# Designing a minibinder for a nucleotidyl transferase domain

The target was a polymerase nucleotidyl transferase domain-containing protein from Actinomycetota.

Target sequence: MATAAEASLTEDERRVVGRLVELMQERFGGRLRSVWLYGSRARSERPGPESDIDLLTIADPDEGTDDGLTAILLVDQAAQELGVERPLVSIKAYDPGWLESRRQIDSFFIRDVDRDKVVLYGEP

Starting binder, 65 residues: SPVKLSPEQKEEFAAYLSRWVRERGLSNASLERIHEALRPVRREHPGIAFDHYRDPNGEVVFLVD

This is the structural model for those sequences.
């Protein structure tokens, strides 16, 4: 059975997200720990045309980089390579220390993410 | 879409959340009740992630991401 996220994404969105994850692996290399789909798309809700594909990225820190911006630019590249319309993708990028600190305070945000997430790459 | 907030904007939003809780008499409510009460705020600001906890002085503190 395909994941709930696959059911909530269009074929083109699925192709872009799949290619995006490949490009992130290439660009971030060993720094990339996880990419998770969360939010309404992960919950199998009926997304409207304005509903973002929400991704949370965990990557080892690298000074002087903006990992969120890097990942957003890779969405453009993925859509262009596939010849499809660019989907609305919202990407948050944090390091493992941020994640640990949020888990230590029983973050409601992380609780919701962990409840719903679809692991696209790496560790849960 | 994700919202990139400056450090100043994060501080301003955290202050807004603190006032929001206080104005509704929720300062002493459980963290879970505060979380549920903030659902309209999360709906109005879907691009802003935030959390809260109670510090050792008993104050509700907001973290804005």
């Amino acid at each position: 059975m395909a994941t709930a996220a696959e059911a909530s994404l269009t074929e083109d969105e699925r192709r872009v997200v799949g290619r995006l994850v490949e490009l992130m692996q290439e660009r971030f290399g060993g720094r990339l720990r996880s990419v998770w789909l969360y939010g309404s798309r992960a919950r199998s809700e009926r997304p409207g045309p304005e509903s973002d594909i929400d991704l949370l990225t965990i990557a080892d820190p690298d000074e002087g980089t903006d990992d969120g911006l890097t990942a957003i630019l890779l969405v453009d590249q993925a859509a262009q390579e596939l010849g499809v319309e660019r989907p609305l993708v919202s990407i948050k990028a944090y390091d493992p220390g941020w994640l640990e600190s949020r888990r230590q305070i029983d973050s409601f945000f992380i609780r919701d993410v962990d409840r719903d997430k679809v692991v696209l790459y790496g560790e849960p | 879409s994700p919202v990139k907030l400056s450090p100043e904007q994060k501080e301003e939003f955290a202050a807004y959340l603190s006032r929001w809780v206080r104005e509704r008499g929720l300062s002493n409510a459980s963290l879970e009740r505060i979380h549920e009460a903030l659902r309209p705020v999360r709906r109005e600001h879907p691009g802003i992630a935030f959390d809260h906890y109670r510090d050792p002085n008993g104050e509700v503190v907001f973290l804005v991401d």

All structures and outcomes here were computed, and no affinity was measured.

## The N-terminus and second helix

The first mutant combined S1E and E32L. The binder's S1 had made a backbone hydrogen bond to target D52, and E32 a salt bridge with target R111. The predicted outcome for binding was a decline. No reliable pose emerged; leucine cannot pair with arginine, but either replacement could have been responsible.

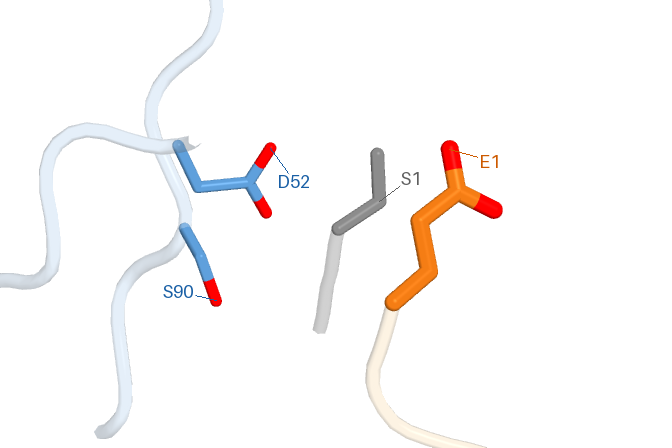
S1E near target D52 and S90, with the old side chain gray, the new one orange and target residues blue. In every panel, a dashed line is a polar contact in that particular model; only those that persist from model to model count as bonds in the text.

H35R replaced a second-helix histidine that lay against target F108. Of the two, parent sequence and mutant, the better predicted binder was the parent. The mutant's placement was uncertain. Perhaps a long, positive side chain was unwelcome so near the target's R111.

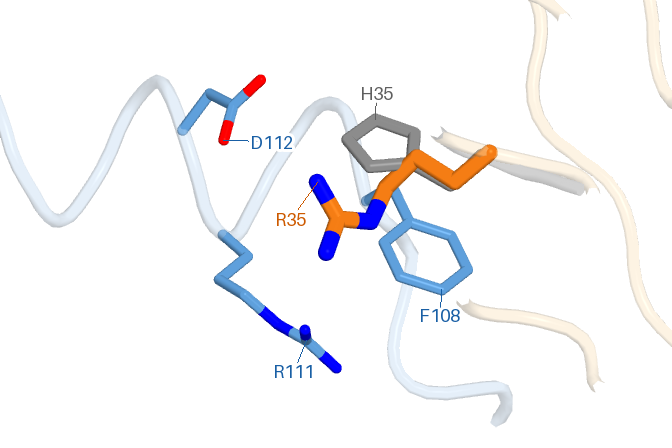
H35R overlaid near target F108, R111 and D112.

L31V and L63M altered two leucines, which rested on target F108 and R102 respectively. Predicted binding weakened relative to the parent sequence. The complex was poorly defined, suggesting that at least one site needed more than just a hydrophobic side chain.

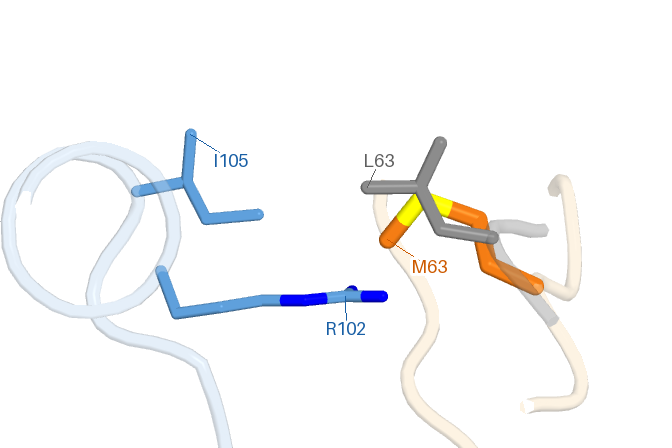
L63M beside target R102 and I105.

L31W and E32W put tryptophans where the binder had met target F108 and R111. The modelled result was a decline, with no convincing pose. Crowding and the loss of the acid were both plausible causes.

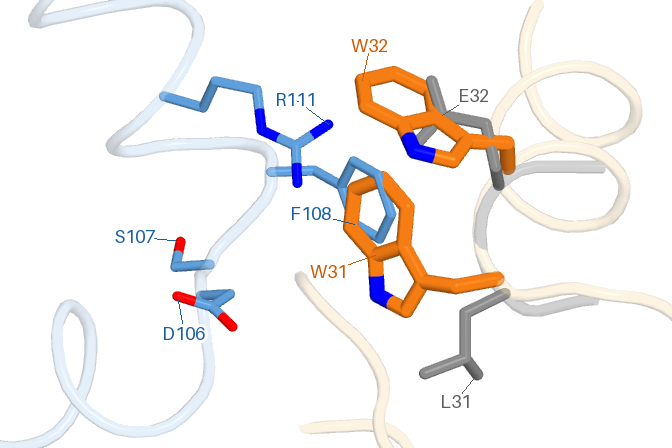
E32W and L31W overlaid near target D106, S107, F108 and R111.

S1H came with Y53W. The serine had hydrogen-bonded to target D52, while the first-strand tyrosine only grazed target I105. Between this mutant and the parent sequence, the prediction favored the parent. The mutant did not dock reliably, which such light contacts did little to explain.

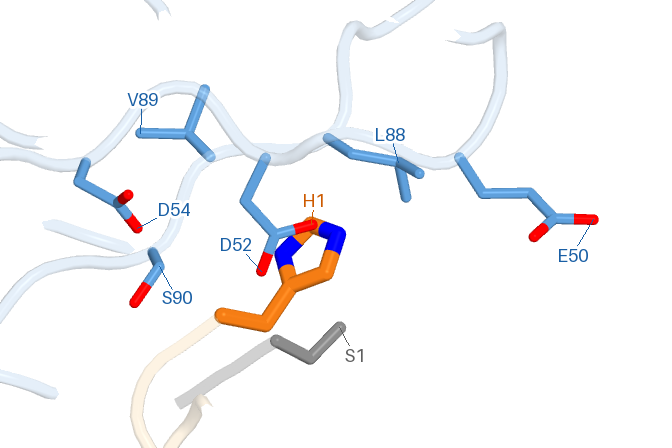
S1H overlaid near target E50, D52, D54 and S90.

## The loop and surrounding contacts

G47E added a side chain to a loop glycine whose backbone hydrogen-bonded to target K92. Computed binding was essentially unchanged, and the parent sequence was kept. That bond survived, presumably because it needed no particular side chain. The binder's P2 lost contact with target S90, and D65 lost its backbone bond to target Y94, at no apparent net cost.

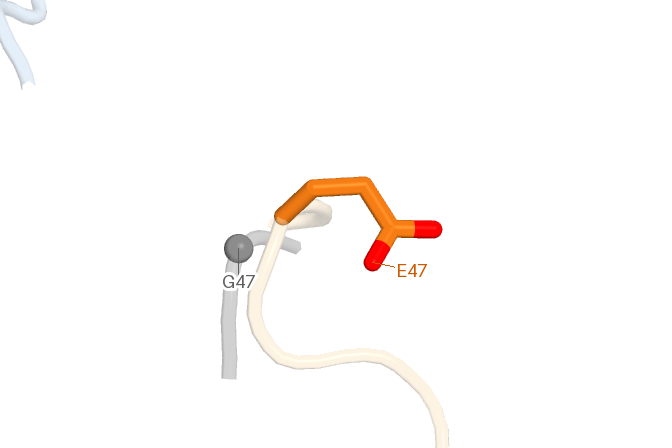
G47E, with no target residue close enough to be drawn.

Next, P2R replaced the proline lying against target S90, and E32W again removed the partner of target R111. Binding was predicted to decline. With no dependable pose, the effect of the arginine could not be separated from that of the missing acid.

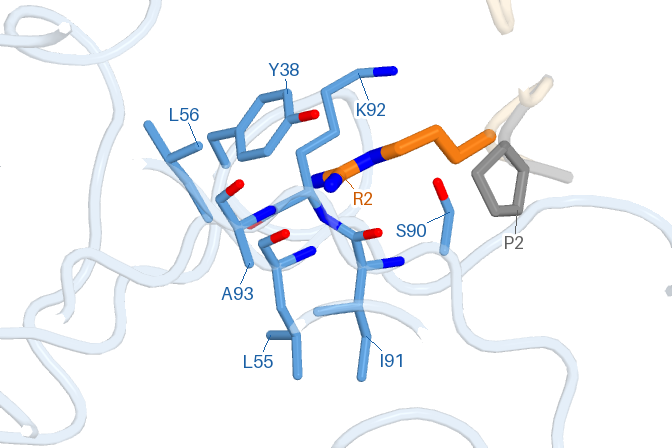
P2R overlaid near target Y38, S90, I91 and K92.

L31Q, on its own, made a contact with target F108 polar. The parent sequence was the better predicted binder of the two. The mutant found no settled position, perhaps because an amide covered the aromatic ring less well than leucine did.

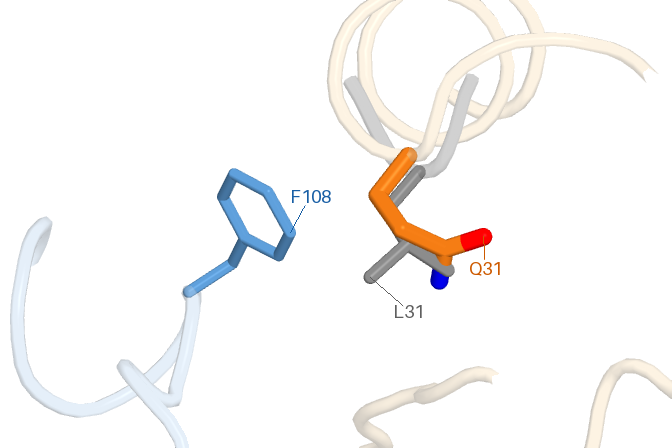
L31Q beside target F108.

## The acidic contacts and first strand

E32S, F50Y and D65S came together. E32 had paired with target R111, and F50 had brushed target F109. The C-terminal D65 had hydrogen-bonded to target Y94 and W98, leaned on W98 and formed a salt bridge with R102. Modelled binding weakened relative to the parent sequence, and the pose became uncertain. Removing two acids that faced arginines was a likely cause, though no single replacement could be blamed.

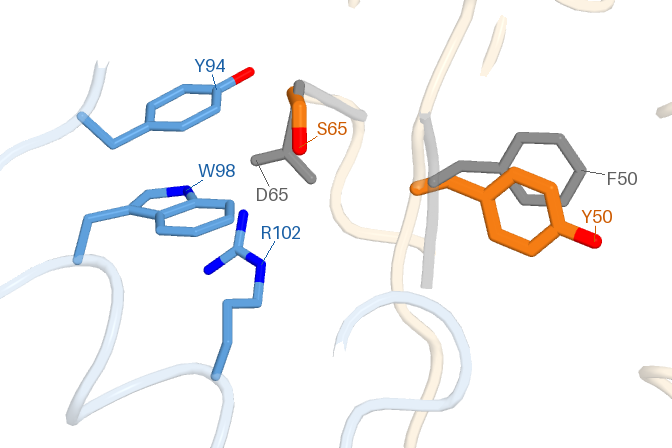
D65S and F50Y overlaid near target Y94, W98 and R102.

E32A, again at the salt bridge to target R111, was paired with D51S. In the binder's first strand, D51 had formed a salt bridge with target R102, lain against S107, and hydrogen-bonded to S107 and the backbone of F108 and F109. The predicted outcome was a decline, without a trustworthy pose. Serine probably could not replace a carboxylate holding so many partners, although the other lost acid may also have mattered.

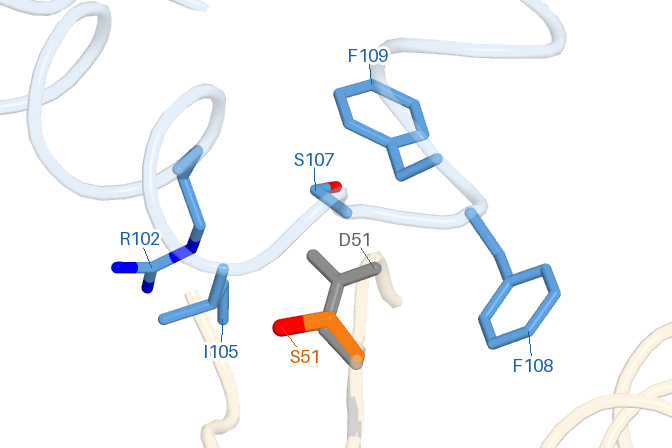
D51S overlaid near target R102, S107, F108 and F109.

The next mutant carried R22E, E32D and H52F. R22, in the first helix, had no lasting target contact, E32 paired with target R111, and H52 rested on target F108. Of the two sequences, the mutant was by far the better predicted binder, and it became the parent sequence.

The pose shifted. D32 kept the salt bridge, while F52 lay against target F108 and added a backbone-to-backbone hydrogen bond with it. E22 still made no steady contact. The binder's Y53 settled onto target S107, whereas P2, K4 and L31 lost their contacts with target S90, D66 and F108 respectively. Phenylalanine may have seated the strand better, but the three replacements were never separated.

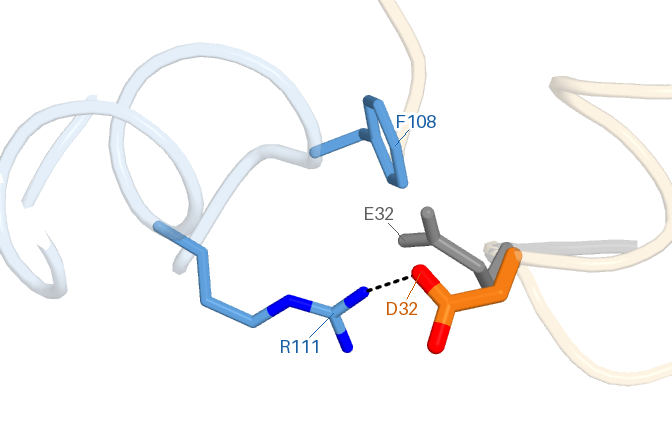
E32D near target F108 and R111, with the two binders overlaid.

## Around target F108 and R102

H35D changed the histidine on target F108, and R39H a residue of the same helix with no stable target contact. Predicted binding weakened relative to the new parent sequence. D35 still touched F108, L31 regained its contact there, and H39 stayed unengaged. The contacts gave no clear explanation, though a carboxylate may be a poor neighbor for an aromatic face.

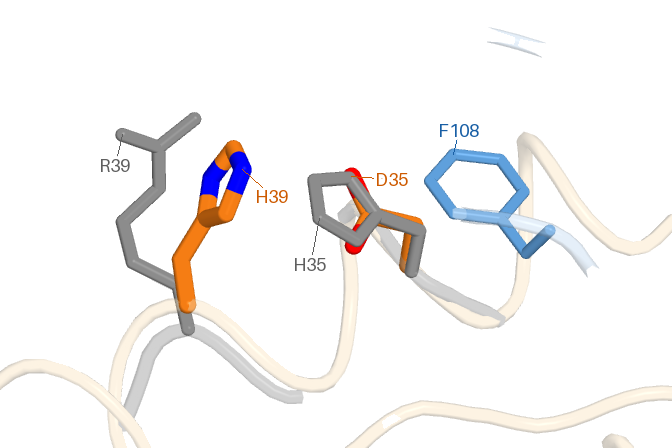
H35D and R39H, with target F108.

F52Y added a hydroxyl to the ring lying on target F108, while L63A shortened the second-strand leucine on target R102. The computed outcome was a large decline, with no reliable pose. The hydroxyl may have fitted badly, the alanine may have left a gap, or both.

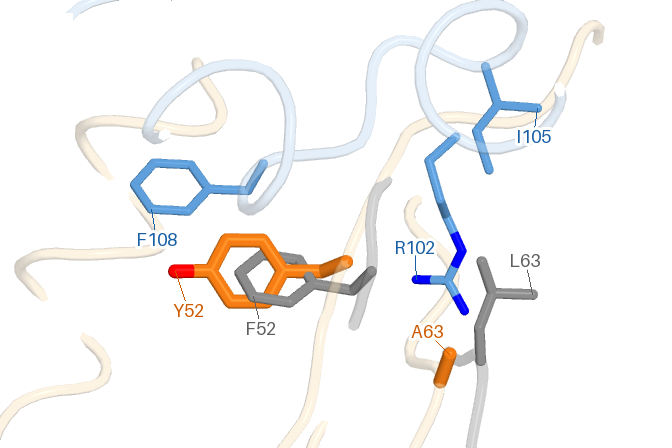
F52Y and L63A near target R102, I105 and F108.

## The loop and its neighbors across the interface

A49Y enlarged a loop alanine that had touched target F109 in the starting design but by now had no steady contact. The prediction favored the mutant over the parent sequence, so it was carried forward. Y49 lay against target K92, suggesting that the ring reached surface that alanine could not. The gain came even though the binder's D65 lost its salt bridge with target R102.

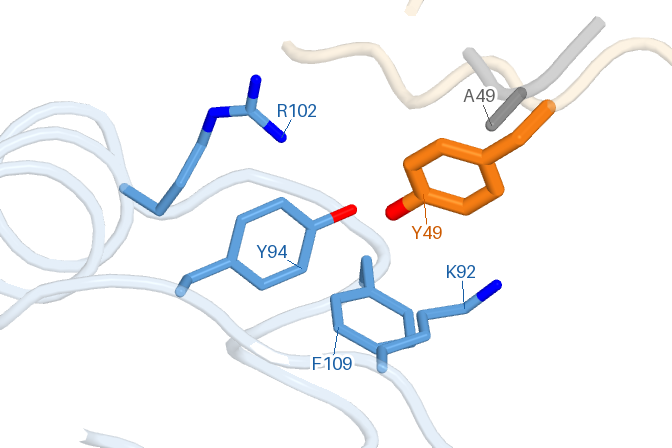
A49Y among target K92, Y94, R102 and F109.

L31I and H35A followed. L31 now only skimmed target F108 and R111, while H35 sat on F108. Modelled binding weakened relative to the parent sequence. Yet I31 contacted both target residues, A35 still touched F108, and D65 recovered its salt bridge. The contacts did not explain the result; alanine may simply have covered less of the ring than histidine.

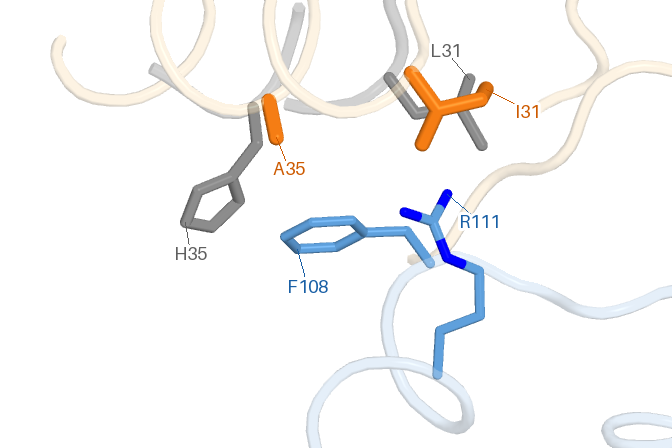
L31I and H35A beside target F108 and R111.

Y49F and Y53T replaced two tyrosines, the first lying on target K92 and the second on target I105 and S107. The predicted outcome was an improvement, and this mutant became the parent sequence.

F49 contacted target Y94 and F109 as well as K92. T53 stayed against target I105 and hydrogen-bonded to its backbone. Elsewhere, L31 returned to target F108, and D65 rested on target Y94 and paired with R102 again. A ring without a hydroxyl may have nestled better among the aromatics, and threonine supplied a short-reach hydrogen bond, but neither could be credited alone.

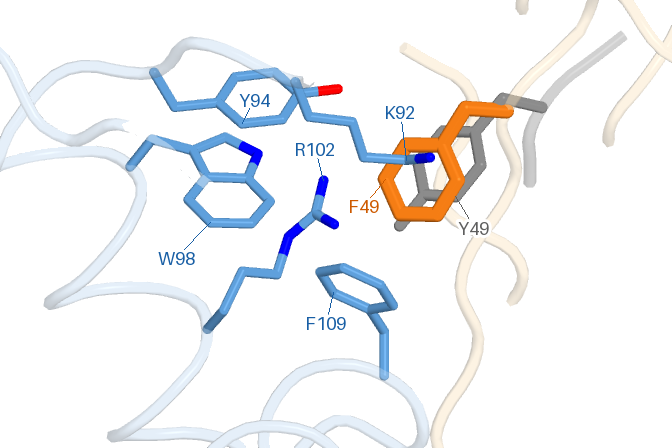
Y49F among target K92, Y94, W98, R102 and F109.

L63E placed an acid where leucine had lain against target R102. Of the two, the parent sequence was much the better predicted binder. The mutant had no credible pose despite the chance of a salt bridge. Leucine probably served to cover the arginine's hydrocarbon stem, and the binder's D51 and D65 already supplied negative charge there.

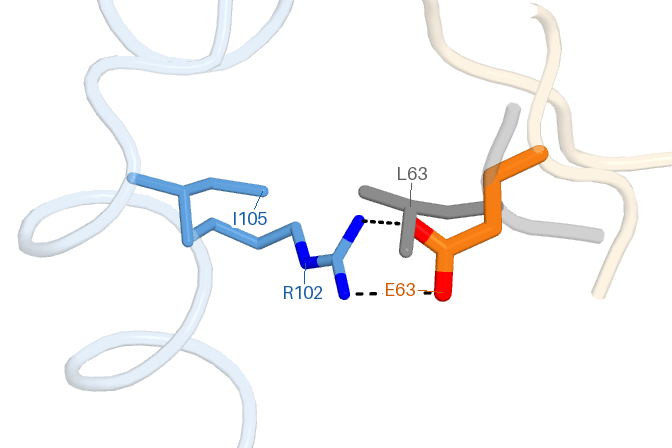
L63E beside target R102 and I105.

## What the target wants

The best design carried R22E, E32D, A49F, H52F and Y53T. Its interface was modelled with confidence, and it was predicted to bind far better than the start.

Final sequence: SPVKLSPEQKEEFAAYLSRWVEERGLSNASLDRIHEALRPVRREHPGIFFDFTRDPNGEVVFLVD

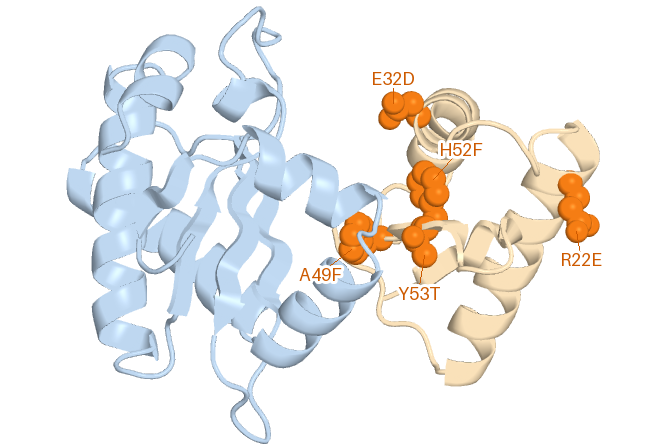
The final complex, with the target pale blue, the binder pale orange and side chains that differ from the start as orange spheres.

The predictions favored a binder that covered the target's aromatics and paired acids with its arginines. Target F108 was met by binder L31, H35 and F52, while an aromatic ring at binder position 49 reached target K92, Y94 and F109. Along the first strand, D51, F52 and T53 hydrogen-bonded to the target's backbone at I105, F108 and F109. Binder D32 faced target R111, and D51 and D65 faced R102, with L63 alongside and D65 also bonding to target Y94 and W98.

The predictions argued against glutamine at binder position 31, arginine at 35 and especially glutamate at 63, each tested alone. Every mutant that removed the acid at 32, 51 or 65 also fared worse, though always with other replacements present. The N-terminal contacts appeared dispensable in the final pose, and an extra acid at 47 brought no predicted benefit.